# Designing a helical minibinder for ribosomal protein uL29

The starting design is a 94-residue minibinder of three helices. It lays helices 1 and 3 along a helical surface of its target, large ribosomal subunit protein uL29 from the Microgenomates group.

Target sequence: MKKKDLSEFKTKAIPDLKKKIADLKKQNVESLLQIKMGKTKNVHETLNARRDVARLNTILKLKVLTQAFTQEESNKTKEGAQDAAG

Starting design: SVEEELARIQKDLLYEIISKLERIMREFPDDSIAFKRAANMVSLTYSIIRAVDEGRDDEVERLVDELIEKFKVLMKDVRIAMRERARRAGLLNQ

Co-folded model of the target and the binder:
């Protein structure tokens, strides 16, 4: 995965990031099959790709959490009014 | 390197979360449950940043899941703190 591609993960929308992670996971599965068939060069590169996917999945979770903070700020305004009424 | 850039992106998001938690801490009294919960979550988030720097991916994943679960509890604590603030302001006419 190129370094230039990485900067887009910081700004990319959650659905797009999920799709990209799924695509990379599929590529990793295909790479593992190539290793089992003795066709690929380097197990170390495949292990690094697995680590990269794990880190991207963490990035996804953190983006979801930051979005939940934003949603809570909107709900806080509504809940304040509802609490005052009730 | 790719590894270094991914770690940087993770830490940037973690610092953003700290900023949001610190905003909650500034909004409520320092003896409130919401303040204390948010402060504990800041500490947890710094522990995640340390695990990122150490390359401990399994620990990062586990602690992030813990942070997400604590966020749910924090929202309950914030709701309690907001009701108390509204009562003090007389919005409940009590």
């Amino acid at each position: 995965m190129k370094k230039k591609d990485l900067s887009e993960f910081k700004t990319k929308a959650i659905p797009d990031l999920k799709k990209k992670i799924a695509d990379l996971k599929k590529q990793n599965v295909e790479s593992l099959l190539q290793i089992k068939m003795g066709k690929t060069k380097n197990v170390h590169e495949t292990l690094n790709a697995r680590r990269d996917v794990a880190r991207l999945n963490t990035i996804l979770k953190l983006k979801v959490l930051t979005q939940a903070f934003t949603q809570e700020e909107s709900n806080k305004t509504k809940e304040g009014a509802q609490d005052a009424a009730g | 390197s790719v590894e270094e850039e991914l770690a940087r992106i993770q830490k940037d998001l973690l610092y953003e979360i700290i900023s949001k938690l610190e905003r909650i801490m500034r909004e409520f009294p320092d003896d409130s449950i919401a303040f204390k919960r948010a402060a504990n979550m800041v500490s947890l988030t710094y522990s995640i940043i340390r695990a990122v720097d150490e390359g401990r991916d399994d620990e990062v994943e586990r602690l992030v899941d813990e942070l997400i679960e604590k966020f749910k509890v924090l929202m309950k604590d914030v709701r309690i703190a907001m009701r108390e603030r509204a009562r003090r302001a007389g919005l409940l006419n009590q």

Binder helix 1 runs from the target's L6 and R55 past I59, L62 and L65 to F69. Helix 3 lies alongside, reaching from the target's R55 and K61 to D83. Hydrophobic contacts fill the middle, with salt bridges around them.

All structures here are predicted, and every verdict on binding is computed from them rather than measured. Each variant is compared with the baseline, the best design so far, and mutations always refer to the binder.

## The middle of the interface

What does L14K do in helix 1? It is predicted to be deleterious. The lysine still meets the target's L62, as the leucine did, but may bring an unwelcome charge to this hydrophobic spot. Binder Q10 and D57 also loosen their hold on the target's R55, while binder K20 gains a salt bridge to E73.

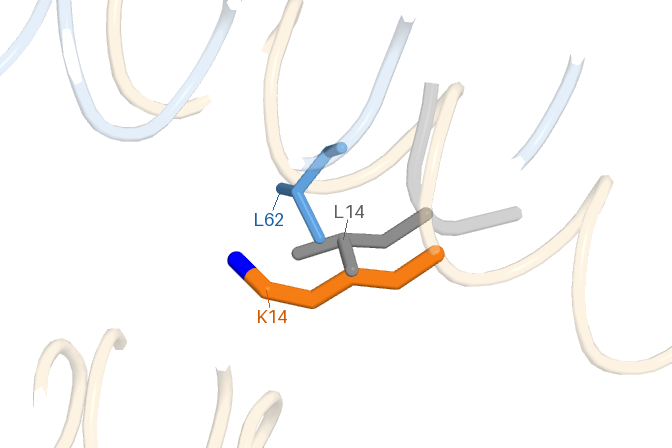
L14K beside the target's L62, with the old side chain gray, the new one orange and target residues blue. Each close-up shows one of several predicted models, with close polar atoms joined by dashes; the text counts only contacts that most of the models share.

How does L67I fare in helix 3? It is predicted to be neutral. Leucine rests against the target's L65, whereas isoleucine, which branches closer to the backbone, only grazes it. That contact apparently has some slack.

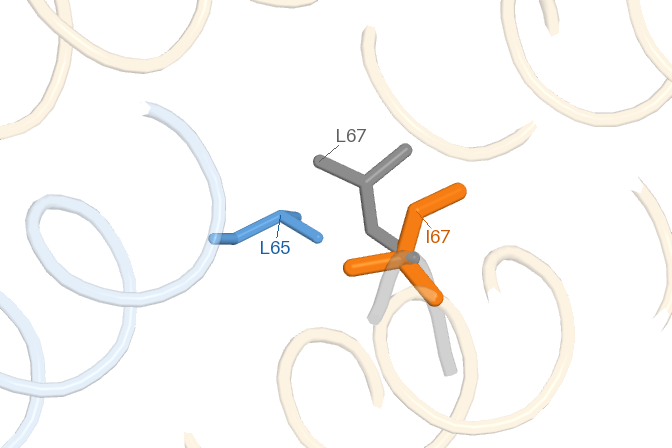
L67I and the target's L65.

What about L13W/I68R/L92F, across helices 1 and 3? The variant scores level with the baseline. Tryptophan keeps the target's L62 and K63 but loses I59. Arginine leaves the target's L65 for the like-charged K61, and position 92 brushes the target's D83 as before. Individual effects could be small or could cancel.

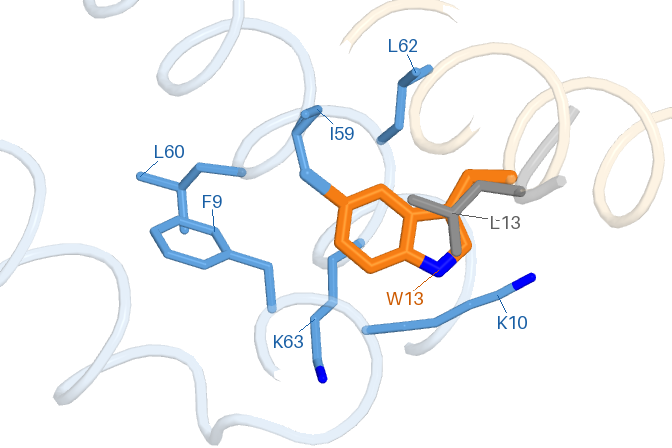
L13W among target residues including I59, L62 and K63.

## Around the rim and in helix 2

Does R83K, late in helix 3, change the picture? Its predicted effect is neutral. Lysine drops the arginine's contact with the target's D83, while far away binder E3 and D57 gain salt bridges to the target's R51.

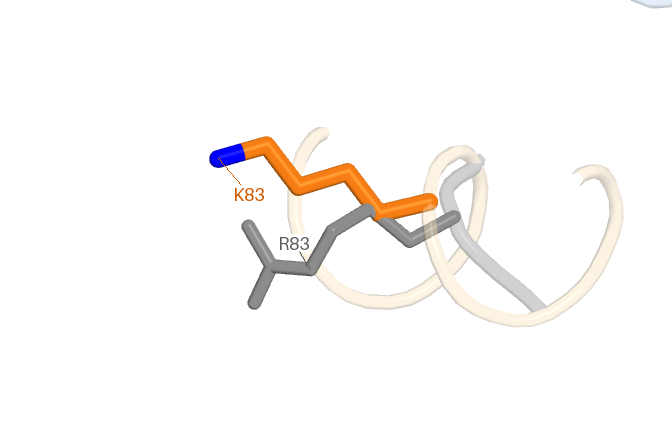
R83K, with the old binder laid onto the new pose and no target residue near enough to draw.

What comes of A34V in helix 2? It scores about the same as the baseline. Neither side chain makes lasting contact with the target, and a new contact between binder I17 and the target's F69 brings no evident gain.

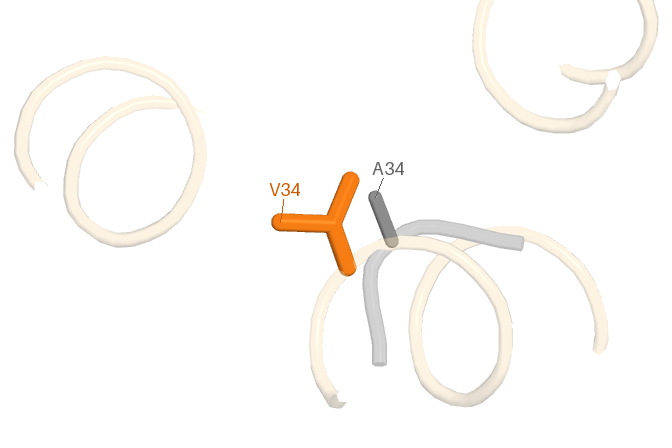
A34V, with no target residue close enough to show.

How does helix 3 respond to E61V? The mutation is predicted to be neutral. A salt bridge to the target's K61 gives way to glancing contacts with T58 and K61. Binder D65 also pairs with that lysine in the baseline, which may make the glutamate dispensable.

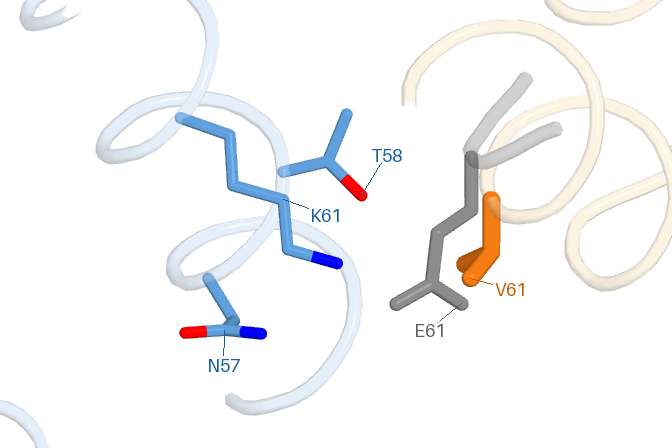
E61V near the target's N57, T58 and K61.

And E3D, at the start of helix 1? The score hardly moves. Glutamate lies against the target's R55 and forms a salt bridge with it. The shorter aspartate bridges both R51 and R55 but nears the target's acidic D52, so attraction and repulsion may offset each other.

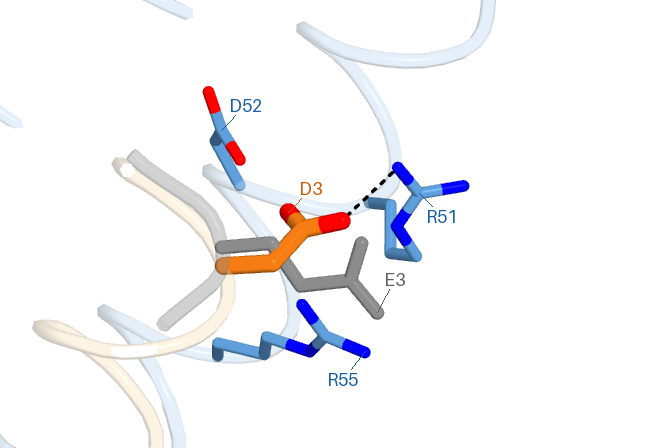
E3D with the target's R51, D52 and R55.

What follows from R23A, further along helix 1? It too is predicted to be neutral, although alanine gives up the salt bridge to the target's E73. Water competes for exposed charges, which may be why this pair counts for little.

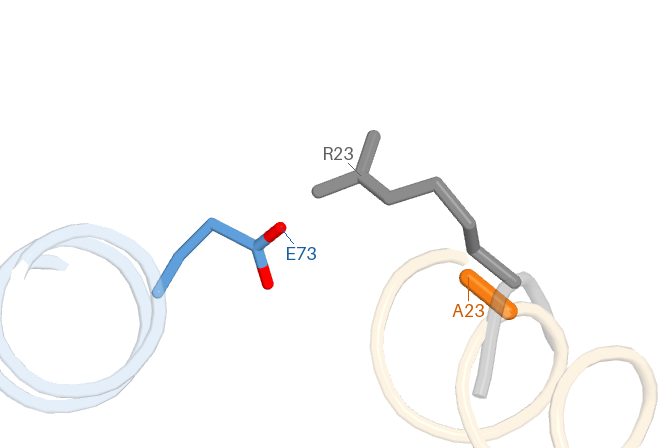
R23A and the target's E73.

## Along helix 1 and the far end of helix 3

How does E3P/Q10R/M82R compare? It scores above the baseline and takes its place. Proline gives up the salt bridge to the target's R55. R10 loses glutamine's hydrogen bond to the R55 backbone, but its long side chain reaches the target's T58 and L62 as well as R55 and I59, despite the like charge of R55. R82 stays against the target's K76, also positive, and forms a salt bridge with E73 as binder R23 loses its own. Broader packing and the new pairing are both plausible causes, but this variant cannot separate them.

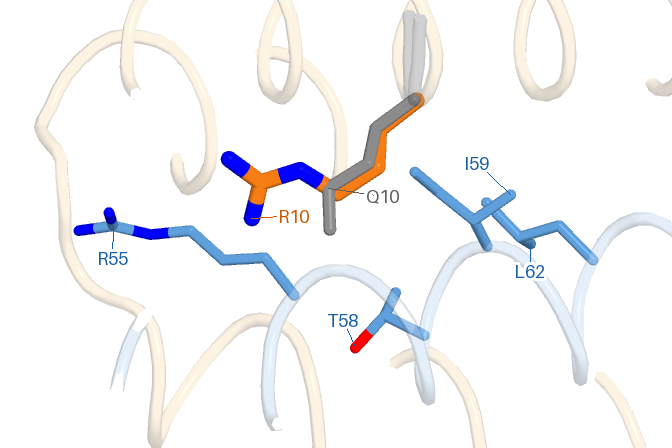
Q10R beside the target's R55, T58, I59 and L62.

On this baseline, what does P3I/R82L/R83P do? It is predicted to be deleterious. Position 3 still only skims the target's R55. Leucine loses the E73 salt bridge and most contact with K76, and proline loses the target's E79 and D83, although binder K20 and R23 pick up E73. The lost contacts, or proline's disruption of helix 3, could be responsible.

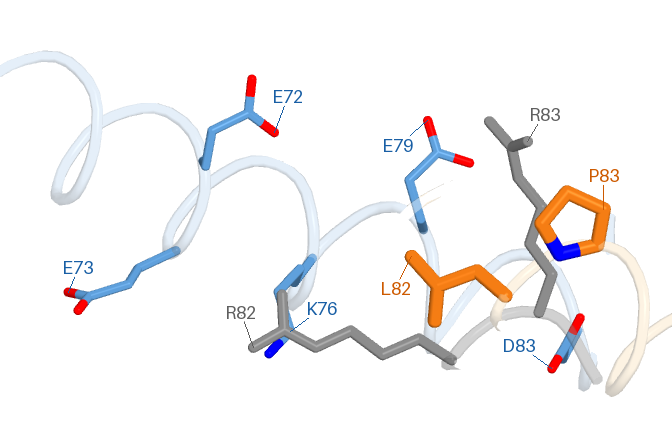
R82L/R83P with the target's E72, E73, K76, E79 and D83.

Where does L21V, in helix 1, land? It scores on a par with the baseline. The smaller valine still meets the target's F69, and binder M41 now joins it there, perhaps making up for the lost bulk.

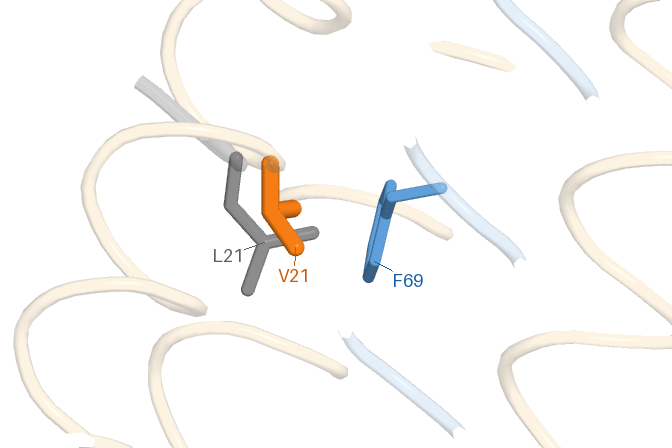
L21V against the target's F69.

What is the effect of L6M, early in helix 1? It is predicted to be beneficial and is carried into the baseline. Methionine keeps the target's L6, D52, R55 and L56, and exchanges M1 for I59. Nearby, binder I9 gains the target's L6, while binder V2 loses it and L13 loses I59. An unbranched, flexible side chain may simply fit this pocket better.

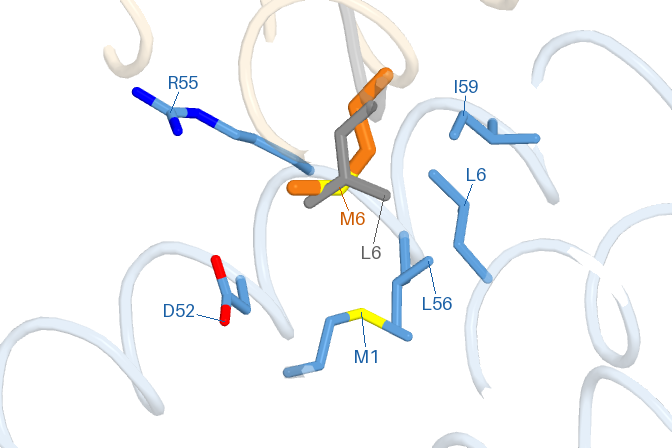
L6M among the target's M1, L6, D52, R55, L56 and I59.

## The target's F69 region and beyond

What happens with K20F in helix 1? The prediction is neutral. Lysine lies against the target's F69, and the ring spreads to T66, T70 and E73 too. Meanwhile, binder R23 replaces R82 as the partner of E73. More contact does not necessarily earn a higher score.

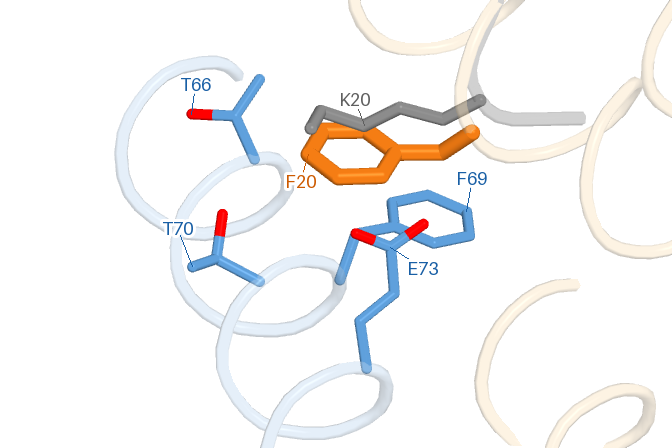
K20F with the target's T66, F69, T70 and E73.

How about A86M, toward the end of helix 3? It scores much like the baseline. Alanine just brushes the target's D83 and methionine finds no lasting partner, suggesting that this position lies outside the useful interface.

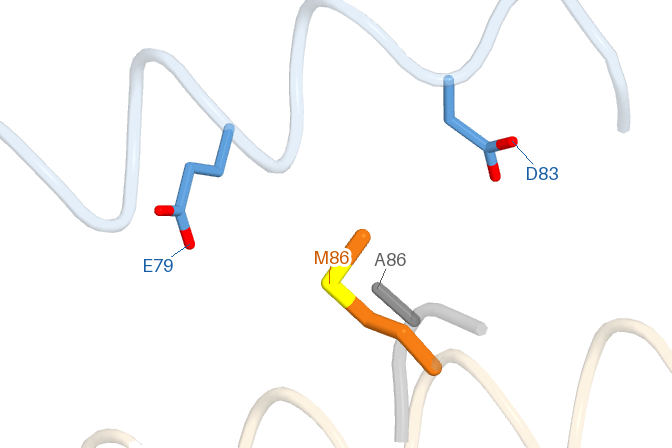
A86M near the target's E79 and D83.

What does L13F/I24Y/D57W bring to helices 1 and 3? It scores far below the baseline. Phenylalanine adds the target's T66 to L62 and K63, and tyrosine keeps F69 while hydrogen bonding to E73. Tryptophan, however, loses aspartate's salt bridge and close contact with the target's R55. Binder E5 and E27 also lose salt bridges, though D12 gains one. D57W is a reasonable suspect, as is crowding by the larger rings, but no mutation here is tested alone.

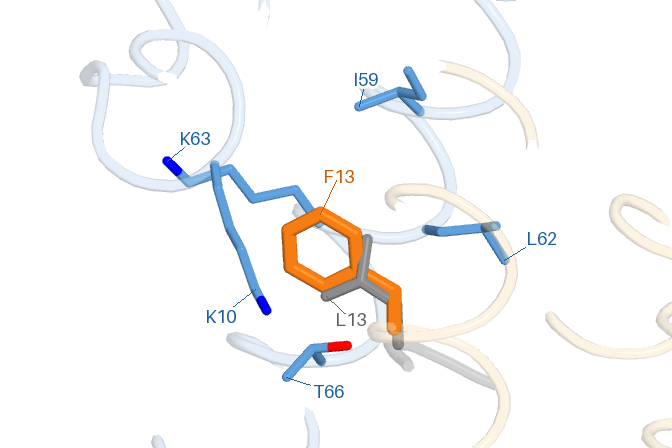
L13F beside the target's K10, I59, L62, K63 and T66.

## The target's R51 and R55

What does P3E, a return to the starting residue, do? It is predicted to be neutral. Glutamate restores the packing and salt bridge with the target's R55, which proline hardly reaches. This suggests that the earlier gain from E3P/Q10R/M82R came from one or both arginines.

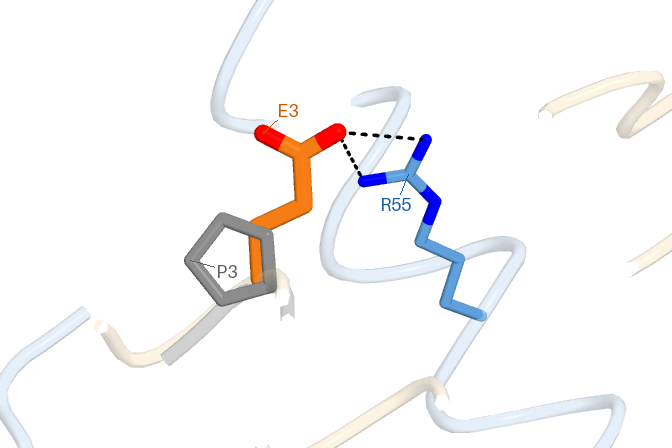
P3E and the target's R55.

Does P3D behave differently? It also scores level with the baseline. As before, aspartate pairs with the target's R51 and R55 while approaching D52, to no clear advantage over proline's light touch.

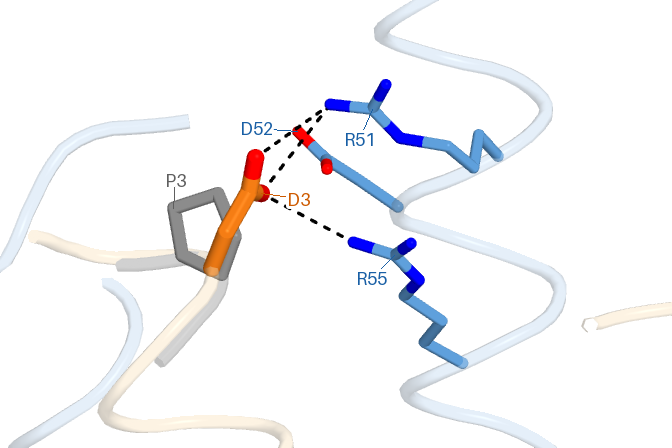
P3D with the target's R51, D52 and R55.

How does P3E/Y46N/A86M, spanning all three helices, fare? The combination is predicted to be neutral. Glutamate bridges the target's R51 and R55, position 46 stays clear of the target, and methionine this time settles against D83. These additions appear to count for little.

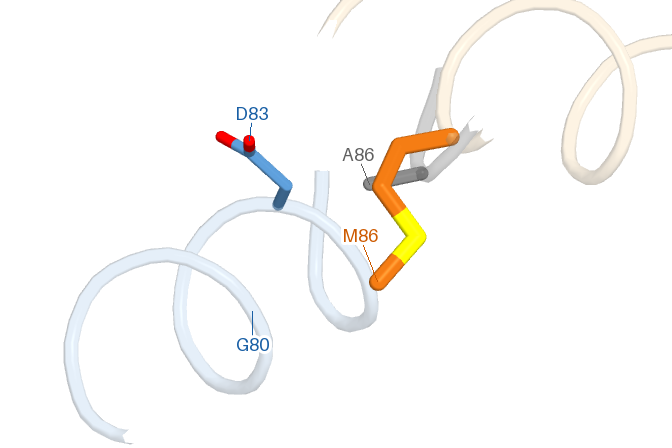
A86M near the target's G80 and D83.

## What the target wants from a binder

The best design carries E3P/L6M/Q10R/M82R. It scores far above the starting design, and its interface is predicted with confidence.

Final design: SVPEEMARIRKDLLYEIISKLERIMREFPDDSIAFKRAANMVSLTYSIIRAVDEGRDDEVERLVDELIEKFKVLMKDVRIARRERARRAGLLNQ

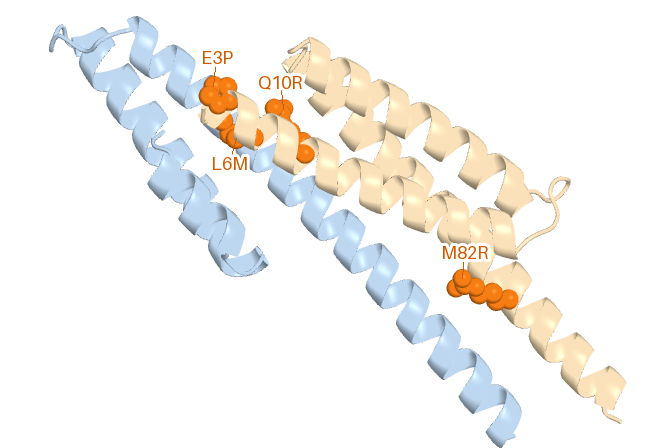
The final complex, with the target pale blue, the binder pale orange and side chains that differ from the start as orange spheres.

The predictions favor a continuous, largely hydrophobic face. Binder M6 and I9 cover the region around the target's L6 and I59, with methionine preferred to leucine at position 6. Binder L13, L14 and V64 meet the target's L62, while I17, L21, I24, L67 and F71 cover L65 and F69. Modest aliphatic swaps are tolerated at positions 21 and 67, but lysine at 14 is disfavored.

Among the charged positions, the predictions favor a design with arginine at both 10, along the target's R55 to L62, and 82, by E73 and K76, though their shares are unresolved. It seems prudent to keep binder D57 acidic opposite the target's R55, and to avoid combining bulky aromatics at 13, 24 and 57 or pairing leucine at 82 with proline at 83. Changes at binder positions 3, 20, 23, 34, 61 and 86 make little predicted difference, so an extra salt bridge or contact at the rim is not enough reason to expect tighter binding.